# Side-chain swaps in a nanobody directed at a Sarcina Hpt domain

The binder covered a mostly helical surface of an Hpt domain-containing protein from an unclassified Sarcina. This surface combined a hydrophobic patch of phenylalanine, methionine and valine with a border of charged and polar side chains. The binder was a nanobody (VHH) of 119 residues, numbered here sequentially along its chain and not by an antibody scheme.

Target sequence: MGLTISEFYSRTGGNYQEVISHLADEKRVARFLKMFLSDPSFESLEEALEQGNVQEAFRAVHTLKGVCLNMGFSGLYKECNKVTEDLRSGNLEAGMQNMPALRQRYRSIVESIGQLDQV

Starting binder sequence: EVQLLESGGGLVQPGGSLRLSCAASGRVTSIWIMAWFRQAPGKERELVSEIWRGGSTYYADSVKGRFTISRDNSKNTLYLQMNSLKPEDTAVYYCNALVIDDSGSGFYWGQGTLVTVSS

Predicted structure:
């Protein structure tokens, strides 16, 4: 038996009522959660950091941060915010030092989405 | 600062076609999802179609096979090709998008463009 969307948000600490108020209904929330698994921002962030491309890394993590805010992924949002601010100031080293925590939160969200009841 | 501007509405006979456009203006880092909603007189606003940044799409059952959503990420512009129009498609069509800009992120709405399908 998999998770409901409500159980997903209870486990991840997000405010489901706030999220659904932005997205109109639960079916749209489910589609957004599924599409998050396909969003390229995390992969783009990793690639840009590997190449030392601070501008592309900033664009990727800033996008991921915005998605997390509106999807109610509070833990991942906080880690994305730290890296966003490091890269905004041009501090690639600090951004890379904060990436392990971001990766951990990202994998946790992806795993939790994978436990949702199939629709 | 960020604005969504719809265009392309008008009066058309049943069976006809229209192409709607929605352009995002202002400082935009990225747009994660763009969507068309519509609201007929006396009815609740309903989702027509949406398209994610990666190209995945969704269509309401009432428009499948007749409407095609697309986006041009280089221009931050959303399109809706509407074919085989019916009187039931008469509505104000609204653009909706999750926009990430310099200062933050959020959902934006356009002002709407009227589509009238009438003999």
């Amino acid at each position: 038996m998999g998770l409901t969307i409500s159980e997903f948000y209870s486990r991840t600490g997000g405010n489901y009522q706030e999220v659904i108020s932005h997205l109109a209904d639960e079916k749209r929330v489910a589609r957004f959660l599924k599409m998050f698994l396909s969003d390229p921002s995390f992969e783009s962030l990793e690639e840009a950091l590997e190449q030392g491309n601070v501008q592309e890394a900033f664009r990727a993590v800033h996008t991921l941060k915005g998605v997390c805010l509106n999807m109610g992924f509070s833990g991942l949002y906080k880690e994305c915010n730290k890296v966003t601010e490091d890269l905004r100031s041009g501090n690639l080293e600090a951004g890379m030092q904060n990436m392990p925590a971001l990766r951990q939160r990202y994998r946790s969200i992806v795993e939790s989405i994978g436990q949702l009841d199939q629709v | 600062e960020v604005q969504l501007l719809e265009s392309g509405g008008g009066l058309v006979q049943p069976g006809g076609s229209l192409r709607l456009s929605c352009a995002a203006s202002g400082r935009v880092t990225s747009i994660w999802i763009m969507a068309w909603f519509r609201q007929a007189p006396g009815k609740e606003r309903e989702l027509v179609s949406e398209i994610w940044r990666g190209g995945s799409t969704y269509y309401a059952d009432s428009v499948k096979g007749r409407f095609t959503i697309s986006r041009d990420n280089s221009k931050n512009t959303l399109y809706l090709q509407m074919n085989s129009l019916k009187p039931e498609d008469t509505a104000v069509y609204y653009c909706n998008a999750l926009v990430i800009d310099d200062s933050g992120s959020g959902f934006y709405w356009g002002q709407g463009t009227l589509v009238t399908v009438s003999s």

All structures and changes in binding were predicted computationally, and none was confirmed by measurement. Each round applied one or two swaps to the current lead, meaning the best design up to that point. Swapped residues always belong to the binder.

## 1. Leu98 to Tyr and Gly106 to Asp

With Leu98 to Tyr and Gly106 to Asp, both in CDR3, predicted binding was indistinguishable from that of the starting design, which remained the lead. Leu98 had packed against target Asn70. Tyr98 packed against target Gly66 and Asn70 and hydrogen-bonded to their backbone, while Asp106 found no steady partner. The binder's Trp32 shifted its packing from target Phe36 and Asp39 to Asn70 and Met71, so gains and losses may have cancelled.

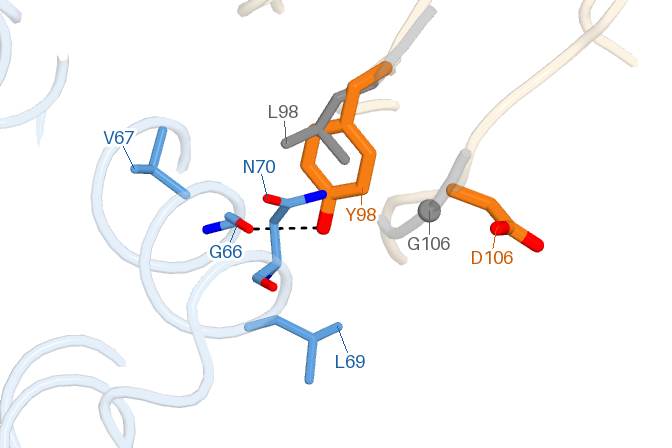
Leu98 to Tyr and Gly106 to Asp near target Gly66 and Asn70, with old side chains in gray, new ones in orange and target residues in blue. In every panel, a dashed line is a polar contact in that particular model; the description keeps to bonds found in a majority of the models.

## 2. Glu50 to Tyr and Ile100 to Tyr

The form carrying Glu50 to Tyr in CDR2 and Ile100 to Tyr in CDR3 was predicted to grip the target far less tightly, and it could not be placed reliably. Glu50 had formed salt bridges with target Arg28 and Arg31, and Ile100 had rested on target His62 and Thr63. Losing the negative charge or crowding the helix with a ring could each have been responsible.

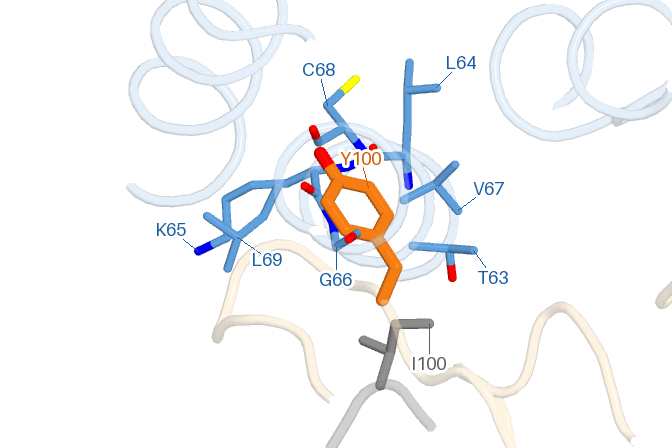
Ile100 to Tyr, laid onto the earlier design's pose, beside target Thr63, Gly66 and Val67.

## 3. Thr29 to Phe and Ser105 to Ala

Set against the current lead, the variant with Thr29 to Phe in CDR1 and Ser105 to Ala in CDR3 was expected to bind much more weakly. Its position on the target was uncertain. Thr29 had only grazed target Arg59, His62 and Thr63, whereas Ser105 had hydrogen-bonded to target Asn70 and the backbone of Gly66. Alanine lacks serine's hydroxyl and phenylalanine adds considerable bulk, but this round could not separate the effects.

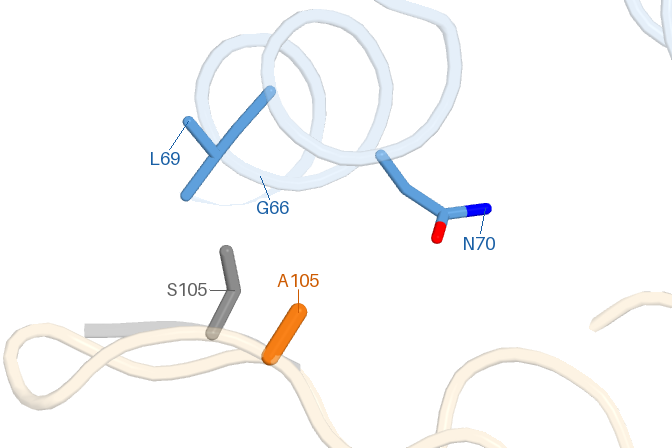
Ser105 to Ala near target Gly66, Leu69 and Asn70.

## 4. Ile33 to Thr and Ile100 to Thr

Ile33 to Thr in CDR1, together with Ile100 to Thr in CDR3, gave much looser predicted binding and no dependable model of the complex. Ile33 had packed against target Phe32, and Ile100 against target His62 and Thr63. Threonine keeps the branched shape of isoleucine but is smaller and more polar, so packing may have suffered at either site.

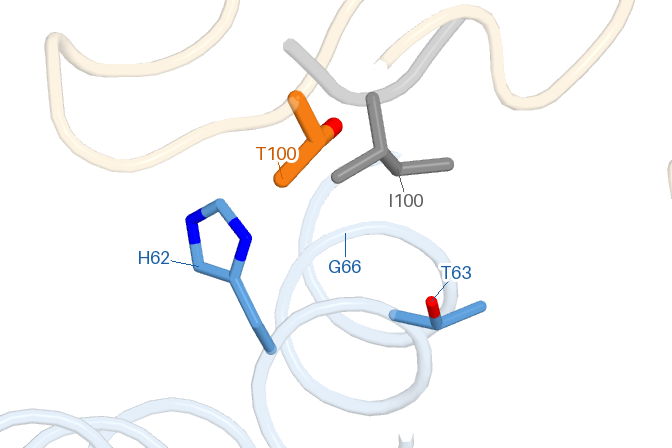
Ile100 to Thr near target His62, Thr63 and Gly66.

## 5. Trp52 to Phe and Ser56 to Asn

The form with Trp52 to Phe and Ser56 to Asn, both in CDR2, was predicted to hold the target more tightly and became the current lead. Trp52 had lain against target Arg31, Phe32 and Met35, and the smaller Phe52 retained Phe32 and Met35. Asn56 packed on target Met35, as the serine had, and the binder's Thr29 came to rest on target His62. A compact ring may have suited the hydrophobic patch better, although neither swap was tested alone.

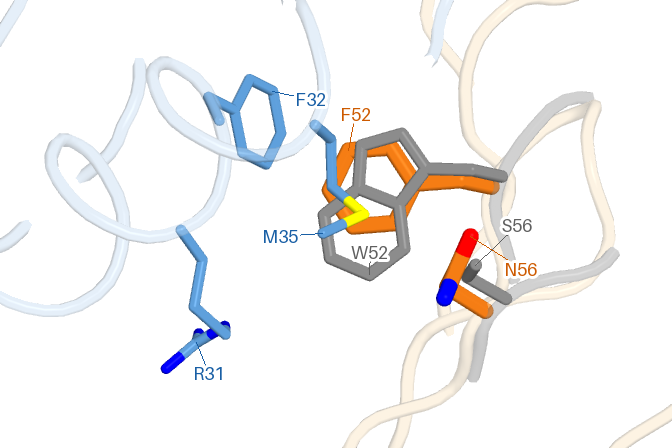
Trp52 to Phe and Ser56 to Asn beside target Arg31, Phe32 and Met35.

## 6. Phe52 to Tyr

Compared with the current lead, the Phe52 to Tyr variant was computed to bind more weakly and was not kept. Tyr52 still touched target Met35 but no longer packed on Phe32, and the binder's Thr29 lost a backbone hydrogen bond to target Arg59. Because the swap added only a hydroxyl, the likely inference was that this group fitted poorly and drew the ring away from the hydrophobic patch.

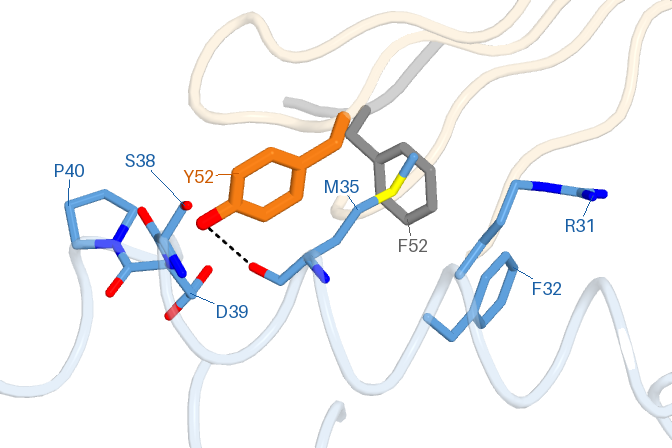
Phe52 to Tyr near target Arg31, Phe32, Met35 and Asp39.

## 7. Thr29 to Phe

Thr29 to Phe, made alone, left predicted binding far looser than in the current lead, with no trustworthy placement on the target. In the lead, Thr29 packed on target His62 and hydrogen-bonded through its backbone to Arg59. A large ring probably could not be accommodated at this edge of the interface. The swap might therefore have sufficed to cause the loss in round 3, leaving the effect of Ala105 unresolved.

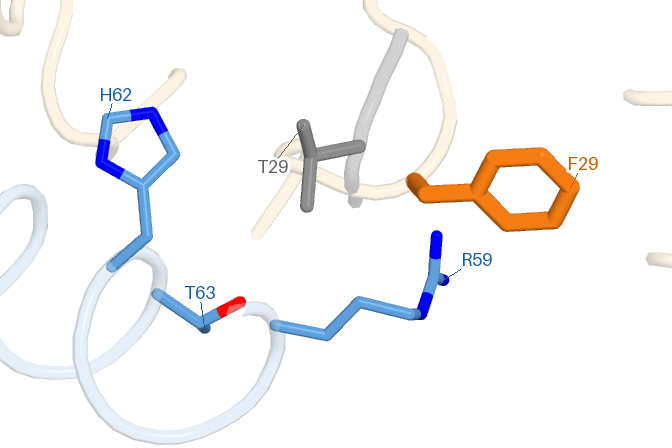
Thr29 to Phe, laid onto the earlier design's pose, beside target Arg59, His62 and Thr63.

## 8. Tyr58 to Phe and Leu98 to Trp

The form combining Tyr58 to Phe in CDR2 with Leu98 to Trp in CDR3 had a much weaker predicted grip. Phe58 preserved the tyrosine's packing on target Arg31, and Trp98 reached beyond target Asn70 to Phe32 and Met71. However, the binder's Trp32 lost target Met35 and Phe36, and its Thr29 lost the bond to Arg59. The bulky new ring may have displaced CDR1, though a cost from removing the Tyr58 hydroxyl could not be excluded.

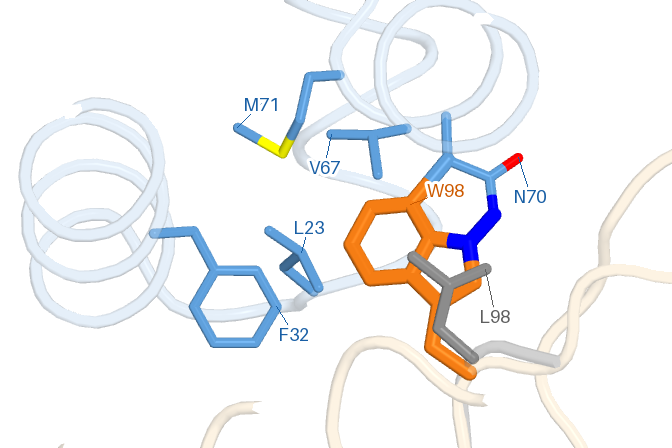
Leu98 to Trp among target Phe32, Val67, Asn70 and Met71.

## 9. Arg53 to Ser and Leu98 to Phe

Relative to the current lead, the variant with Arg53 to Ser in CDR2 and Leu98 to Phe in CDR3 was expected to bind far more weakly. Arg53 had made only light contact around target Asp39, Pro40, Ser41 and Thr63, and Ser53 made no steady contact. Phe98 packed on target Asn70 as leucine had, while the bond from binder Thr29 to target Arg59 again disappeared. These modest changes did not explain so large a loss, although removing a positive charge near Asp39 may have contributed.

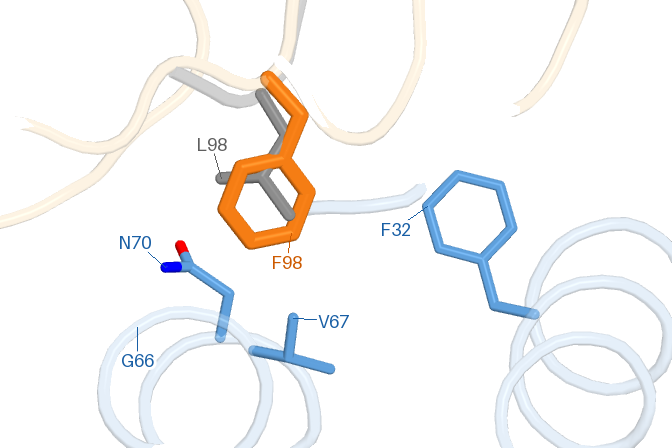
Leu98 to Phe near target Phe32, Gly66, Val67 and Asn70.

## 10. Gly54 to Asn

Gly54 to Asn in CDR2 left predicted binding about level, and the lead was unchanged. The glycine had no steady partner, and the asparagine merely brushed target Ser38. This position appeared to lie at the rim of the interface, where a small polar side chain had little to gain or disturb.

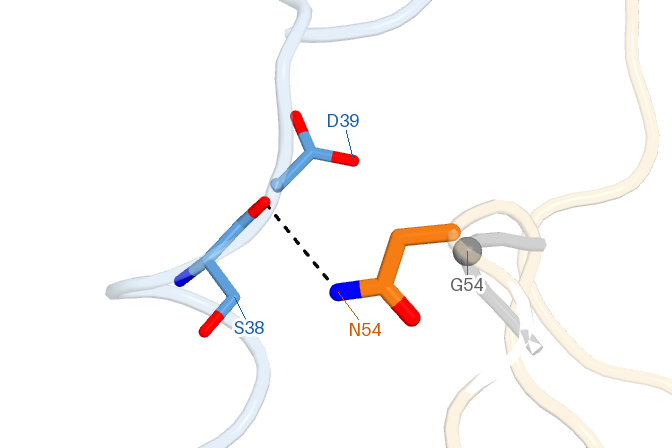
Gly54 to Asn near target Ser38 and Asp39.

## 11. Ile33 to Asn and Asp101 to Thr

The form bearing Ile33 to Asn in CDR1 and Asp101 to Thr in CDR3 gripped more tightly in the prediction and became the current lead. Asn33 kept the packing on target Phe32 and added a hydrogen bond to Arg28. Thr101 retained the aspartate's backbone hydrogen bond to target His62.

Elsewhere, binder Phe37 gained packing on target Ala24, and binder Phe52 on target Arg31. Binder Ile100 left target His62, and the bond from binder Thr29 to target Arg59 was lost, so that bond was apparently dispensable. The new hydrogen bond offered a plausible reason for the gain, but Thr101 may also have contributed.

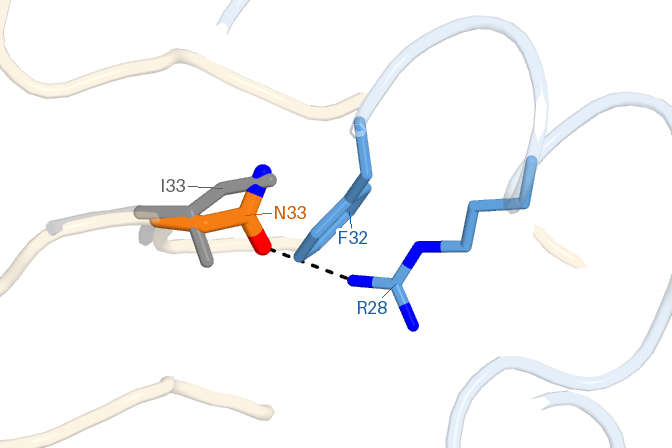
Ile33 to Asn beside target Arg28 and Phe32.

## 12. Asn33 to Leu

Against the current lead, the Asn33 to Leu variant was predicted to bind more weakly, so asparagine stayed. Leucine still packed on target Phe32 but could not hydrogen-bond to Arg28, and binder Phe37 lost target Ala24. Since the two side chains are similar in size, this single swap pointed to the value of the amide. Threonine, tried in round 4, is also polar, but it has a shorter reach and came with a second swap.

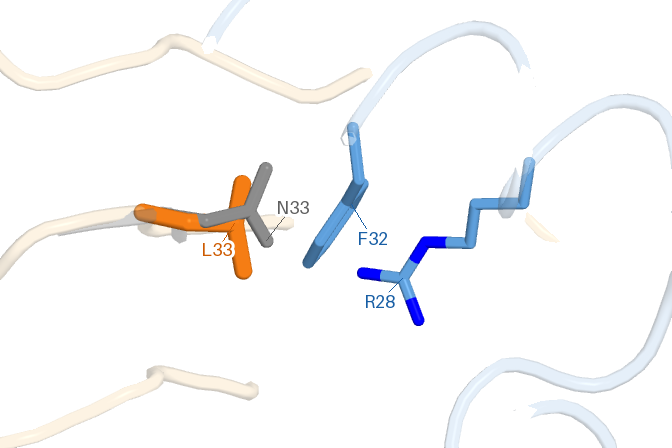
Asn33 to Leu beside target Arg28 and Phe32.

## 13. Ser103 to Thr

Ser103 to Thr in CDR3 was indistinguishable from the current lead in predicted binding and was not adopted. Ser103 had no stable contact, and Thr103 only skimmed target His62. The extra methyl group probably remained largely exposed to solvent.

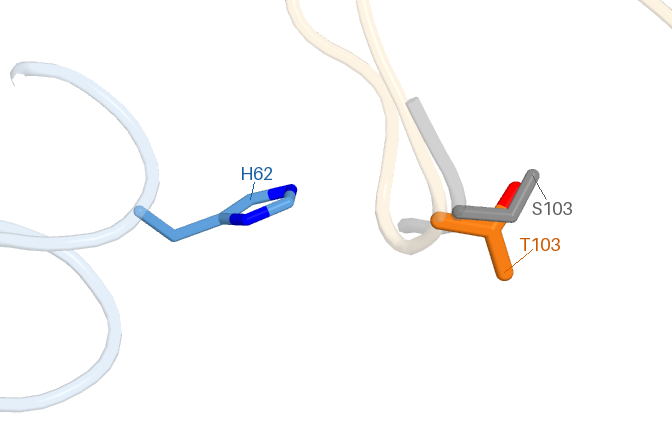
Ser103 to Thr near target His62.

## 14. Glu50 to Tyr and Arg53 to Met

The form with Glu50 to Tyr and Arg53 to Met, both in CDR2, was computed to hold the target far less tightly. Tyr50 replaced the salt bridges to target Arg28 and Arg31 with packing on Arg31. In the current lead, Arg53 formed a salt bridge with target Asp39 and a hydrogen bond to Ser41, whereas Met53 only packed on Pro40 and Thr63.

Binder Asn33 also lost its bond to target Arg28, and binder Trp32 and Phe37 lost some packing. New packing near target His62 and Thr63 did not compensate. Together with rounds 2 and 9, this suggested that charge pairing mattered, although neither charge was ever removed alone.

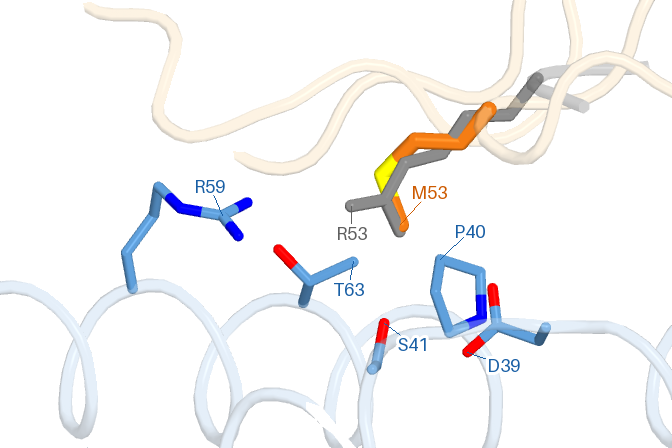
Arg53 to Met near target Asp39, Pro40, Ser41 and Thr63.

## 15. Ser30 to Leu

In comparison with the current lead, the Ser30 to Leu variant in CDR1 was predicted to bind more tightly, and it took over as lead. Ser30 had hydrogen-bonded to target Thr63 in the starting design but by this stage scarcely reached it. Leu30 packed against Thr63, with no other contact changes. The longer, nonpolar side chain probably filled space over the threonine's methyl group.

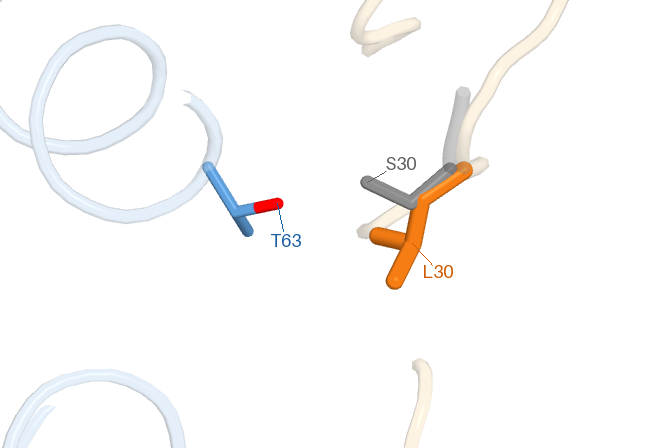
Ser30 to Leu beside target Thr63.

## 16. Ser105 to His and Gly106 to Asn

Ser105 to His with Gly106 to Asn, both in CDR3, gave looser predicted binding, and the lead stood. His105 packed on target Lys65 and Gly66 but lost the serine's hydrogen bond to Asn70. Asn106, like the glycine, hardly touched that residue. The missing bond was a plausible cause, though replacing a flexible glycine might also have strained the loop.

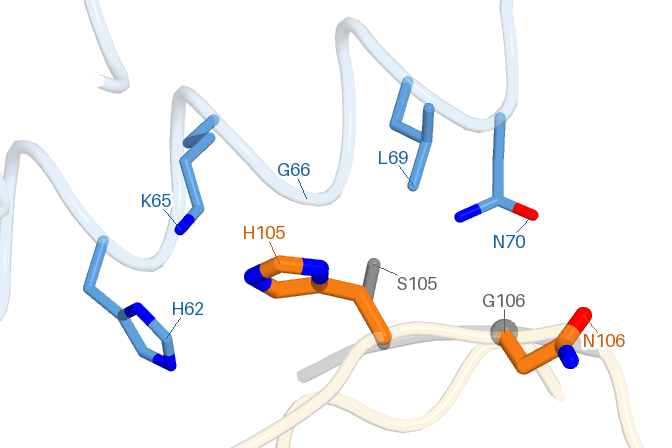
Ser105 to His and Gly106 to Asn near target Lys65, Gly66 and Asn70.

## The resulting design

The best design was the lead from round 15. It carried Ser30 to Leu, Ile33 to Asn, Trp52 to Phe, Ser56 to Asn and Asp101 to Thr. Its interface was modelled with confidence, and its predicted binding was far better than that of the starting design.

Final binder sequence: EVQLLESGGGLVQPGGSLRLSCAASGRVTLIWNMAWFRQAPGKERELVSEIFRGGNTYYADSVKGRFTISRDNSKNTLYLQMNSLKPEDTAVYYCNALVITDSGSGFYWGQGTLVTVSS

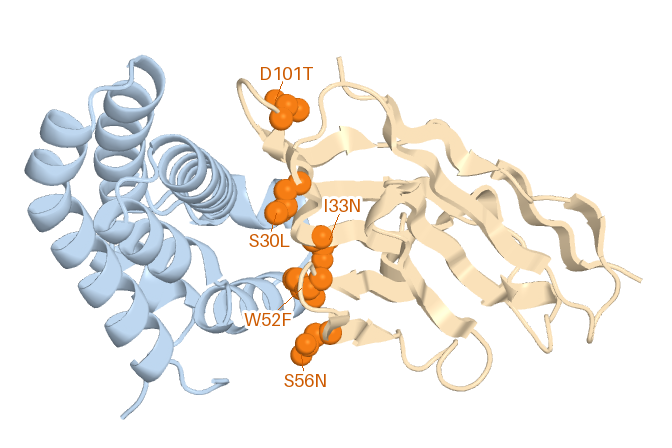
The whole final complex, with the target in pale blue, the binder in pale orange and the side chains that differ from the start as orange spheres.

## What this target wants from a binder

The predictions favored aromatic cover for the target's hydrophobic patch around Phe32, Met35 and Phe36. Binder Trp32 and Phe52 supplied it, with Asn56 resting on target Met35 and binder Phe107 extending to target His22 and Leu23. At binder position 52, phenylalanine was preferred to tyrosine.

Around that patch, the favored designs matched charges and hydrogen bonds. Binder Glu50 paired with target Arg28 and Arg31, binder Asn33 and Asn96 bonded to Arg28, and binder Arg53 engaged target Asp39 and Ser41. Along the helix from target His62 to Asn70, they placed aliphatic side chains at binder positions 30, 98 and 100, a backbone hydrogen bond at 101 and a small hydroxyl side chain at 105.

The predictions argued most directly against phenylalanine at binder position 29, tyrosine at 52 and leucine in place of Asn33. Paired swaps also counselled against neutralizing Glu50 or Arg53, replacing Ile100 or Ser105, or putting tryptophan or phenylalanine at 98, where tyrosine appeared to be tolerated. Small polar swaps at binder positions 54 and 103 made little predicted difference.